# Fitting a nanobody to ArsD

A proline stood in the middle of this binding site, between a helical face and a set of loops. The target was ArsD, the arsenite efflux transporter metallochaperone of Listeria seeligeri, and the binder was a 123-residue nanobody. All structures were computed, as was every verdict on whether a mutation helped binding; nothing was measured.

Target sequence: MKNIKIYEPAMCCDTGVCGPGIDQELLRMKSVNKVLEQHDDITIHRYNLTNSPESFMENELVTKLLQEEGPNVLPITLVDNLVMKKGDYPDNEEWKKITGIAFTTEKEKKDVNTGGKCC

Starting nanobody: QVQLVETGGGLVQAGGSLRLSCAASGSISSILYMGWFRQAPGKEREFVATIMWKLGIAYYADSVKGRFTISRDNGKNMVYLQMHSLKPEDTAIYYCAAQDRPSRDIRADMDYWGQGTQVTVSS

Predicted complex (target, then binder):
């Protein structure tokens, strides 16, 4: 059983961080999360500053990293309460090392609202 | 719109203390980060401190760690910068700043700025 927790920066819309276009890392993470949820030996939880700020305060390792390194340390990926990645999400090779599951890169979806403002 | 007004600047002797205040008004419910920046004559504006609005977690530039404290007063929509052990090199215009959008580098990407308050530290 692997327990994966990802503490993420604030998000404004369904596709993630505010700004022009769709965030490619958040699209990849949506795909990764969907696959991992199907495995009975893996738990994955994602927490972001917009929807789950209380969860950050409940984890002293996370609050210490934020105090020492600042908010740019997000996202933080914990595996069984150990820091596995800071500042970015794990890439597909890192996910394979963590979970034993191979992931493929999906093509970027076309952004239909390139000047759009998140939330 | 977010409006920021700084107060508390002034002249102080080296080794002294000063407390800056920033009153925030307007559409403040969406603020993610607030912070302090400073600009000395002839230099670029530099990061001093930031606080995560909802969490109250502070982060500081190395040059001010241990001497400056940023804090937030929940209910008054105020952010403070308590400065101790001031040095002549701390002389600058200090700006309050706020960000209501996620950013990968909040030390450079604030959307709202106050007018600034002068801090002068004499030898």
């Amino acid at each position: 059983m692997k327990n994966i927790k990802i503490y993420e920066p604030a998000m404004c819309c369904d596709t993630g961080v505010c700004g022009p276009g769709i965030d490619q890392e958040l699209l990849r993470m949506k795909s990764v999360n969907k696959v991992l949820e199907q495995h009975d030996d893996i738990t994955i939880h994602r927490y972001n500053l917009t929807n789950s700020p209380e969860s950050f305060m409940e984890n002293e390792l996370v609050t210490k990293l934020l105090q020492e390194e600042g908010p740019n340390v997000l996202p933080i990926t914990l595996v069984d309460n150990l820091v596995m990645k800071k500042g970015d999400y794990p890439d597909n090779e890192e996910w394979k090392k963590i979970t034993g599951i191979a992931f493929t890169t999906e093509k970027e979806k076309k952004d239909v609202n390139t000047g759009g403002k998140c939330c | 719109q977010v409006q920021l007004v700084e107060t508390g600047g002034g002249l102080v002797q080296a080794g002294g203390s000063l407390r800056l205040s920033c009153a925030a008004s307007g559409s403040i419910s969406s603020i993610l980060y607030m912070g302090w920046f400073r600009q000395a004559p002839g230099k670029e504006r530099e990061f001093v401190a930031t606080i995560m609005w909802k969490l109250g977690i502070a982060y500081y530039a190395d040059s001010v760690k241990g001497r400056f404290t940023i804090s937030r007063d929940n209910g008054k929509n105020m952010v403070y910068l308590q400065m101790h052990s001031l040095k002549p090199e701390d002389t600058a215009i200090y700006y309050c700043a706020a960000q209501d959008r996620p950013s990968r580098d909040i030390r450079a990407d604030m959307d709202y700025w106050g007018q600034g308050t002068q801090v002068t530290v004499s030898s």

Numbering runs sequentially along each chain rather than following an antibody scheme, and mutations always refer to the binder.

That proline, target P71, was initially touched by binder Y33, M52 and I106, one from each CDR loop. CDR2 covered the target's hydrophobic L49, P53, F56, M57 and L66, while CDR3 reached the loop around target A10 and made polar contacts with target N72 and D88.

## 1. L55E/I57V/R104G

The binder bearing L55E/I57V/R104G was predicted to engage the target far less tightly than the starting design. It could not be placed reliably, so only the old contacts offered clues. Binder L55 had rested against target L49, P53, F56 and M57, an unpromising home for a charge. Valine shortened the side chain beside target L66, and glycine could not keep R104's salt bridge to target D88. Any of these could have contributed.

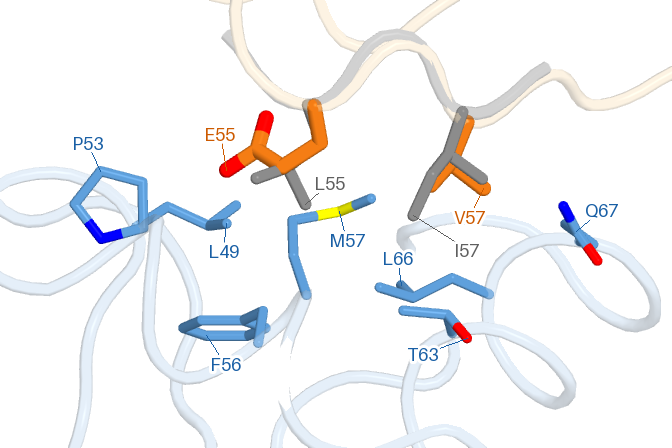
L55E and I57V, laid onto the earlier pose near target L49, F56, M57 and L66, with old side chains gray, new ones orange and target residues blue. The close-ups each come from a single predicted structure, whose polar contacts are dashed; some don't hold up in repeat predictions, and the text doesn't count them.

## 2. Y33G/L55F/R101K

After Y33G/L55F/R101K, the binder was expected to hold on much more loosely than the starting design, and no dependable pose emerged. Glycine removed the ring that had met target P71, while phenylalanine may have crowded the patch around target L49. Binder R101 had only grazed target C18.

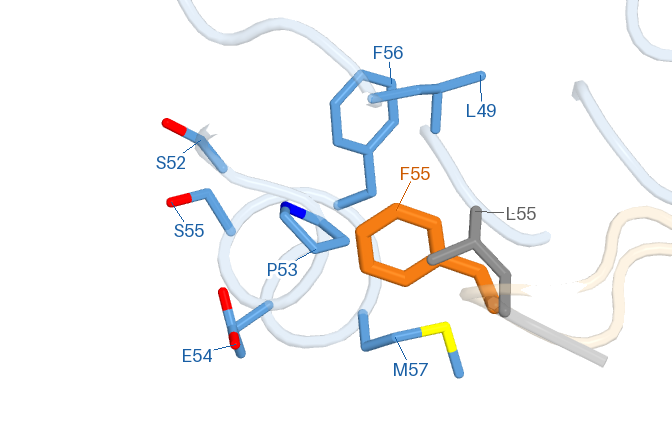
L55F, laid onto the earlier pose beside target L49, P53, F56 and M57.

## 3. K54A/L55I/S103W

In silico, K54A/L55I/S103W raised affinity over the starting design, and this mutant became the best design so far. Binder S103 had made no lasting contact, whereas tryptophan reached target P9, C18, I22, P75 and Y89. Binder I55 kept leucine's partners except target F56, and A54 merely brushed target P53. The new nonpolar contact plausibly outweighed the loss of binder R104's salt bridge, though no mutation was tested alone.

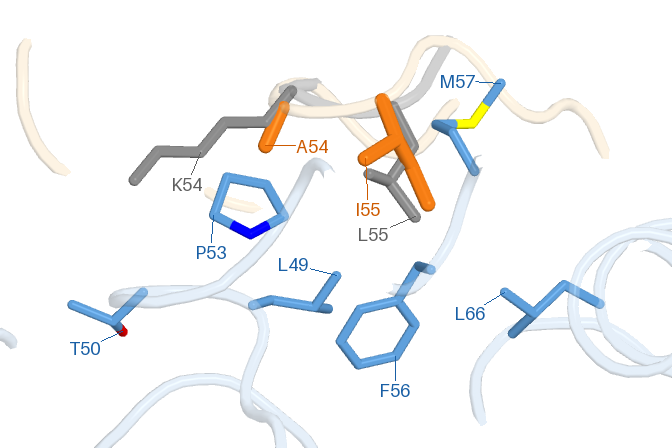
L55I and K54A beside target L49, T50, P53, F56 and M57.

## 4. L32P/Y59T/I106V

The mutant carrying L32P/Y59T/I106V was predicted to bind far less tightly than the best design so far, and its position on the target was uncertain. Binder L32 had touched target A10, Y59 had lain along target E68 to G70, and I106 had met target P71. All three side chains shrank, and proline may also have strained CDR1.

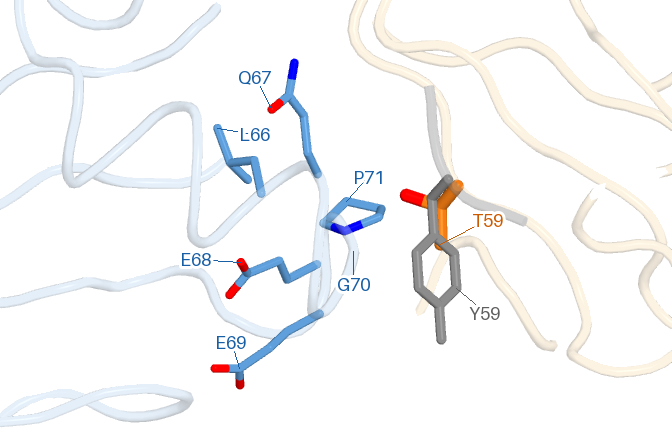
Y59T beside the target stretch from L66 to P71.

## 5. P102D

After P102D, the modelled grip was much looser than that of the best design so far. Proline had nestled against target A10 and C12, but aspartate found no stable partner. Although binder I55 gained target F56 and Y59 hydrogen-bonded to the backbone of target L66, binder Y33 and T50 left target P71, and M52 left target L66. Losing proline's nonpolar, rigid ring may have unsettled the wider interface.

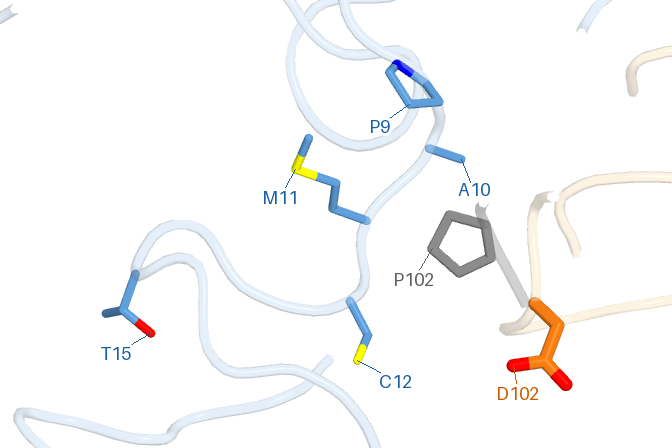
P102D beside target P9, A10, M11 and C12.

## 6. P102Y

In silico, P102Y sharply lowered affinity relative to the best design so far, leaving no trustworthy pose. A large aromatic ring evidently could not substitute for proline against target A10 and C12. With aspartate also faring badly, proline's compact shape or backbone restraint seemed to matter.

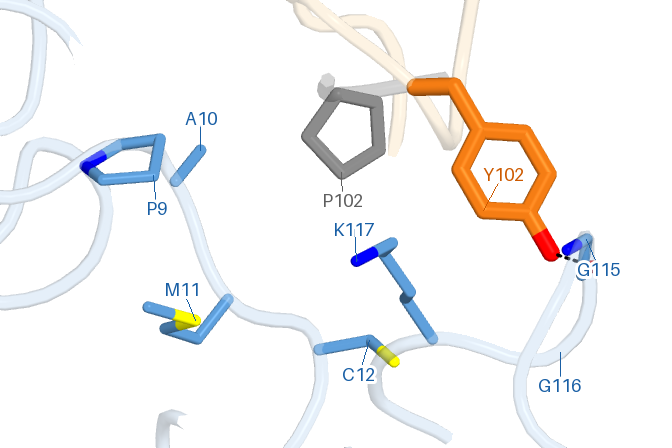
P102Y near target P9, A10, M11 and C12.

## 7. I106T

The binder bearing I106T was predicted to engage the target more tightly than the best design so far, and took its place. Threonine is branched like isoleucine but smaller and more polar. Both touched target P71, so the contacts did not explain the gain.

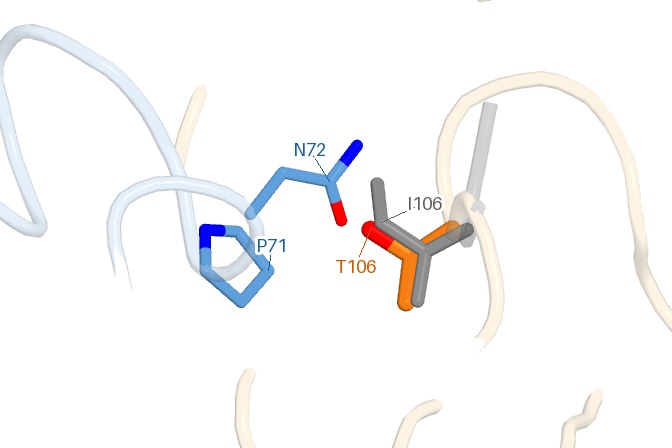
I106T beside target P71 and N72.

## 8. Y33R/I57V/A58P

After Y33R/I57V/A58P, the binder was expected to hold on far more loosely than the best design so far. Binder R33 still met target P71, and P58 leaned on target Q67, but V57 retained only target L66 and Q67, giving up M57 and T63. Binder Y59 and W103 gained target P71 as binder T50 lost it, while P102 left target A10 and W103 left target C18. Thinner coverage of the helical face was one possible cause.

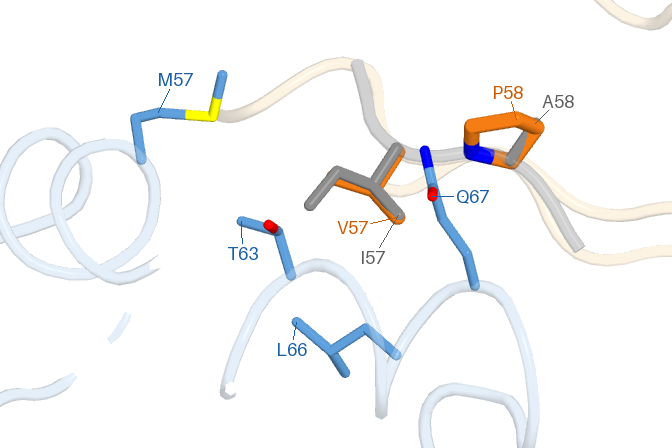
I57V and A58P beside target M57, T63, L66 and Q67.

## 9. M52I

In silico, M52I left affinity about level with the best design so far, and it was not carried forward. Isoleucine met the same target L49, L66 and P71 as methionine, suggesting that either nonpolar shape suited this spot. New contacts from binder Y33 to target L49 and from binder P102 to target P9 brought no clear benefit.

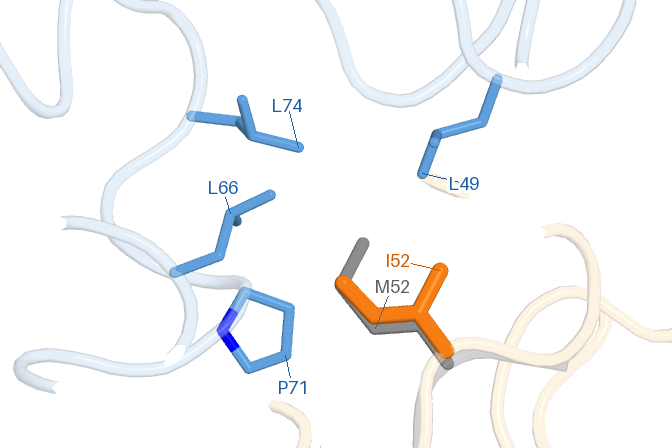
M52I among target L49, L66, P71 and L74.

## 10. L32E/Y33W/Y59F

The mutant with L32E/Y33W/Y59F was predicted to bind much less tightly than the best design so far, and no convincing complex was found. Glutamate put a charge where leucine had touched target A10, tryptophan added bulk where tyrosine had met target P71, and phenylalanine removed a hydroxyl from the ring along target E68 to G70. Their effects could not be separated.

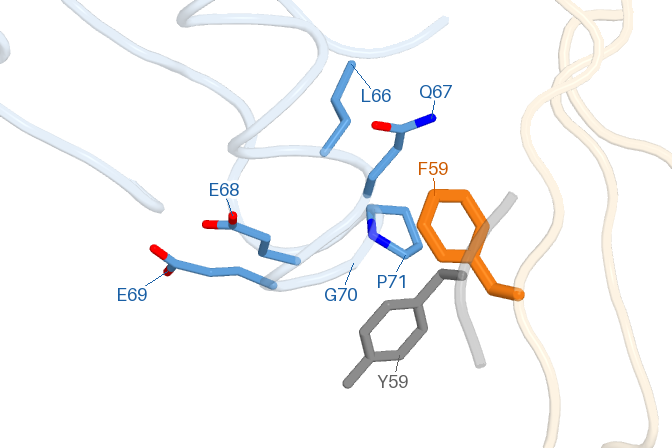
Y59F beside target E68, E69, G70 and P71.

## 11. Y33I/M52I/T106I

After Y33I/M52I/T106I, the binder was predicted to hold on more tightly than the best design so far, and replaced it. Binder I33 kept target P71, while I52 kept only target L49 and L66. The restored I106 touched target P71 and added a backbone hydrogen bond to target N72. Binder A54 settled against target P53, I55 reached target F56 and Y59 gained target P71, although binder T50 lost that proline and W103 left target C18 and I22.

Alone, M52I had been neutral and threonine had beaten isoleucine at 106. This pointed to Y33I or to the combination, perhaps because a smaller residue at 33 let the loops reseat.

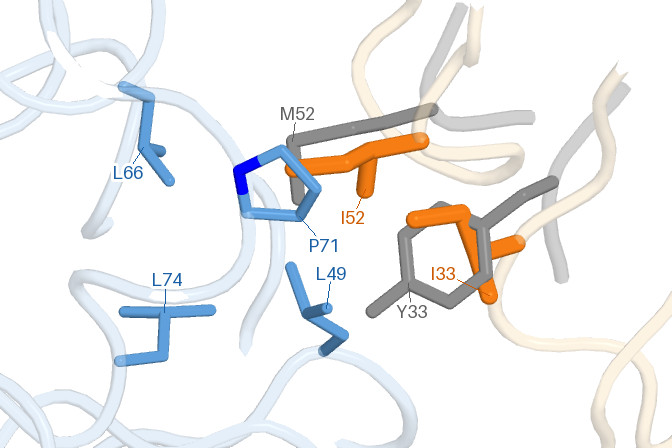
M52I and Y33I near target L49, L66, P71 and L74.

## 12. I55W/Y59H/R101W

In silico, I55W/Y59H/R101W greatly lowered affinity compared with the best design so far, and the pose could not be trusted. Tryptophan may have been too large for isoleucine's place among target L49, P53, F56 and M57. Histidine offered a smaller ring to target E68 through P71, and binder R101, which had only skimmed target V17, became a bulky aromatic.

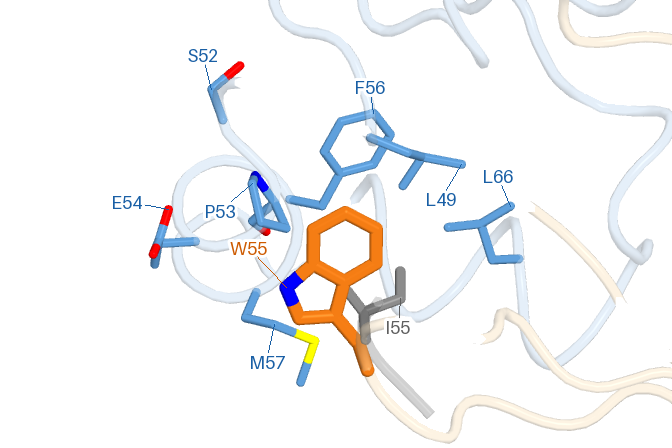
I55W, laid onto the earlier pose beside target L49, P53, F56 and M57.

## 13. D105Y

The binder bearing D105Y was predicted to engage the target less tightly than the best design so far. Aspartate had hydrogen-bonded to target N72, whereas tyrosine only brushed target G21 and D23. Binder I52 gained target P71, but I106 lost it, and binder A54 and I55 slipped from target P53 and F56, respectively.

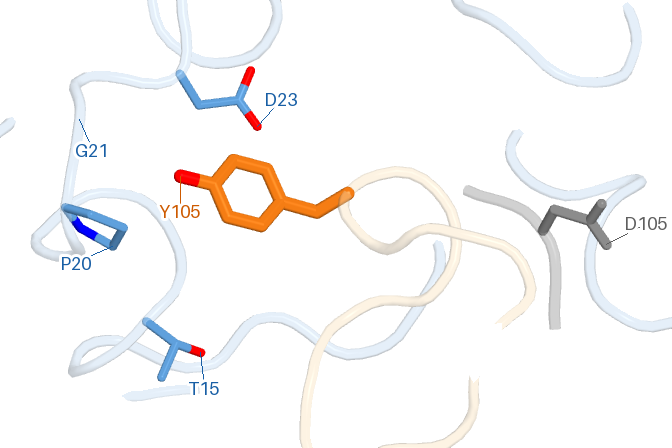
D105Y near target T15, P20, G21 and D23, with the old binder laid onto the new pose.

## 14. D105T

After D105T, the computed hold was looser than that of the best design so far. Threonine stayed near target N72 without forming the hydrogen bond. The same contacts with target P53 and F56 disappeared, and binder P102 left target P9, though I52 gained target P71 and W103 gained target L49. Since both a large and a small replacement fell short, aspartate's hydrogen bond probably helped position the binder.

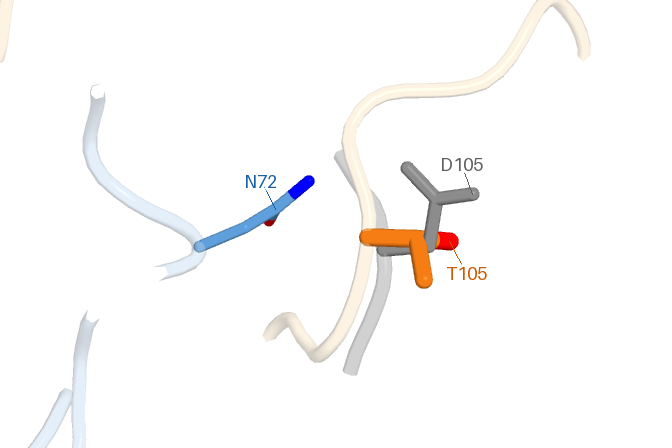
D105T beside target N72.

## 15. P102L

In silico, P102L lowered affinity relative to the best design so far. Leucine kept target A10 and C12 and exchanged target P9 for I22. Binder I52 gained target P71, but the contacts with target P53 and F56 went, as did binder R104's salt bridge to target D88, which had reappeared since mutant 3. Nonpolar contact alone apparently could not replace proline's shaping of the loop.

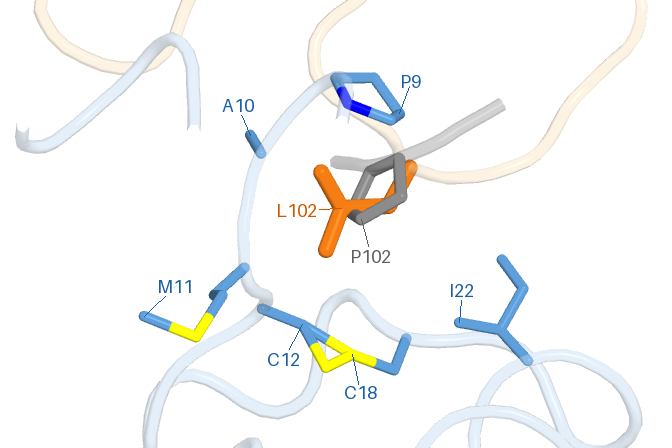
P102L near target P9, A10, C12 and I22.

## What this target wants

Mutant 11 was the best overall, differing from the start by Y33I/M52I/K54A/L55I/S103W. It had a confidently modelled interface and was predicted to bind far better than the starting design.

Final nanobody: QVQLVETGGGLVQAGGSLRLSCAASGSISSILIMGWFRQAPGKEREFVATIIWAIGIAYYADSVKGRFTISRDNGKNMVYLQMHSLKPEDTAIYYCAAQDRPWRDIRADMDYWGQGTQVTVSS

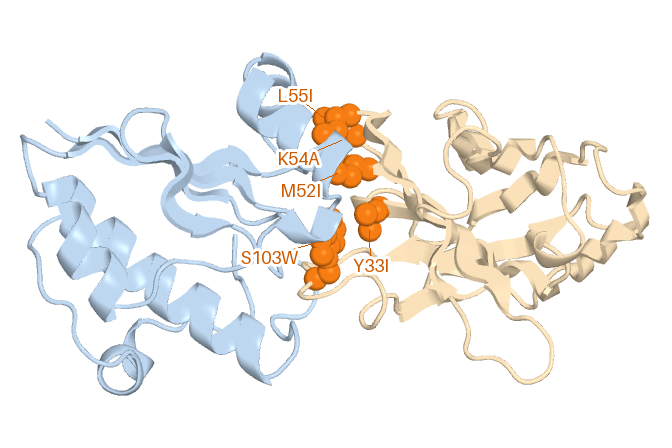
The whole final complex, with the target pale blue, the binder pale orange and side chains that differ from the start as orange spheres.

The predictions favored surrounding target P71 with binder I33, Y59, W103 and I106, with threonine also workable at 106 in an earlier design. Tryptophan at 103 supplied both a broad surface against target P9 and P71 and a hydrogen bond to the latter's backbone. Across the target's hydrophobic face, from L49 to L66, they favored medium aliphatic side chains at binder 52, 55 and 57, alongside a small alanine at 54.

The clearest preferences, supported by single mutations, were proline at binder 102 against target P9, A10 and C12, and aspartate at 105 for the hydrogen bond to target N72. Binder L32 against target A10 and R104 paired with target D88 completed the interface.

The predictions argued against replacing P102 or D105. More tentatively, because these came only in combinations, they disfavored charged or aromatic residues at binder 55, shortening 57, replacing L32 or Y59, and glycine, arginine or tryptophan at 33.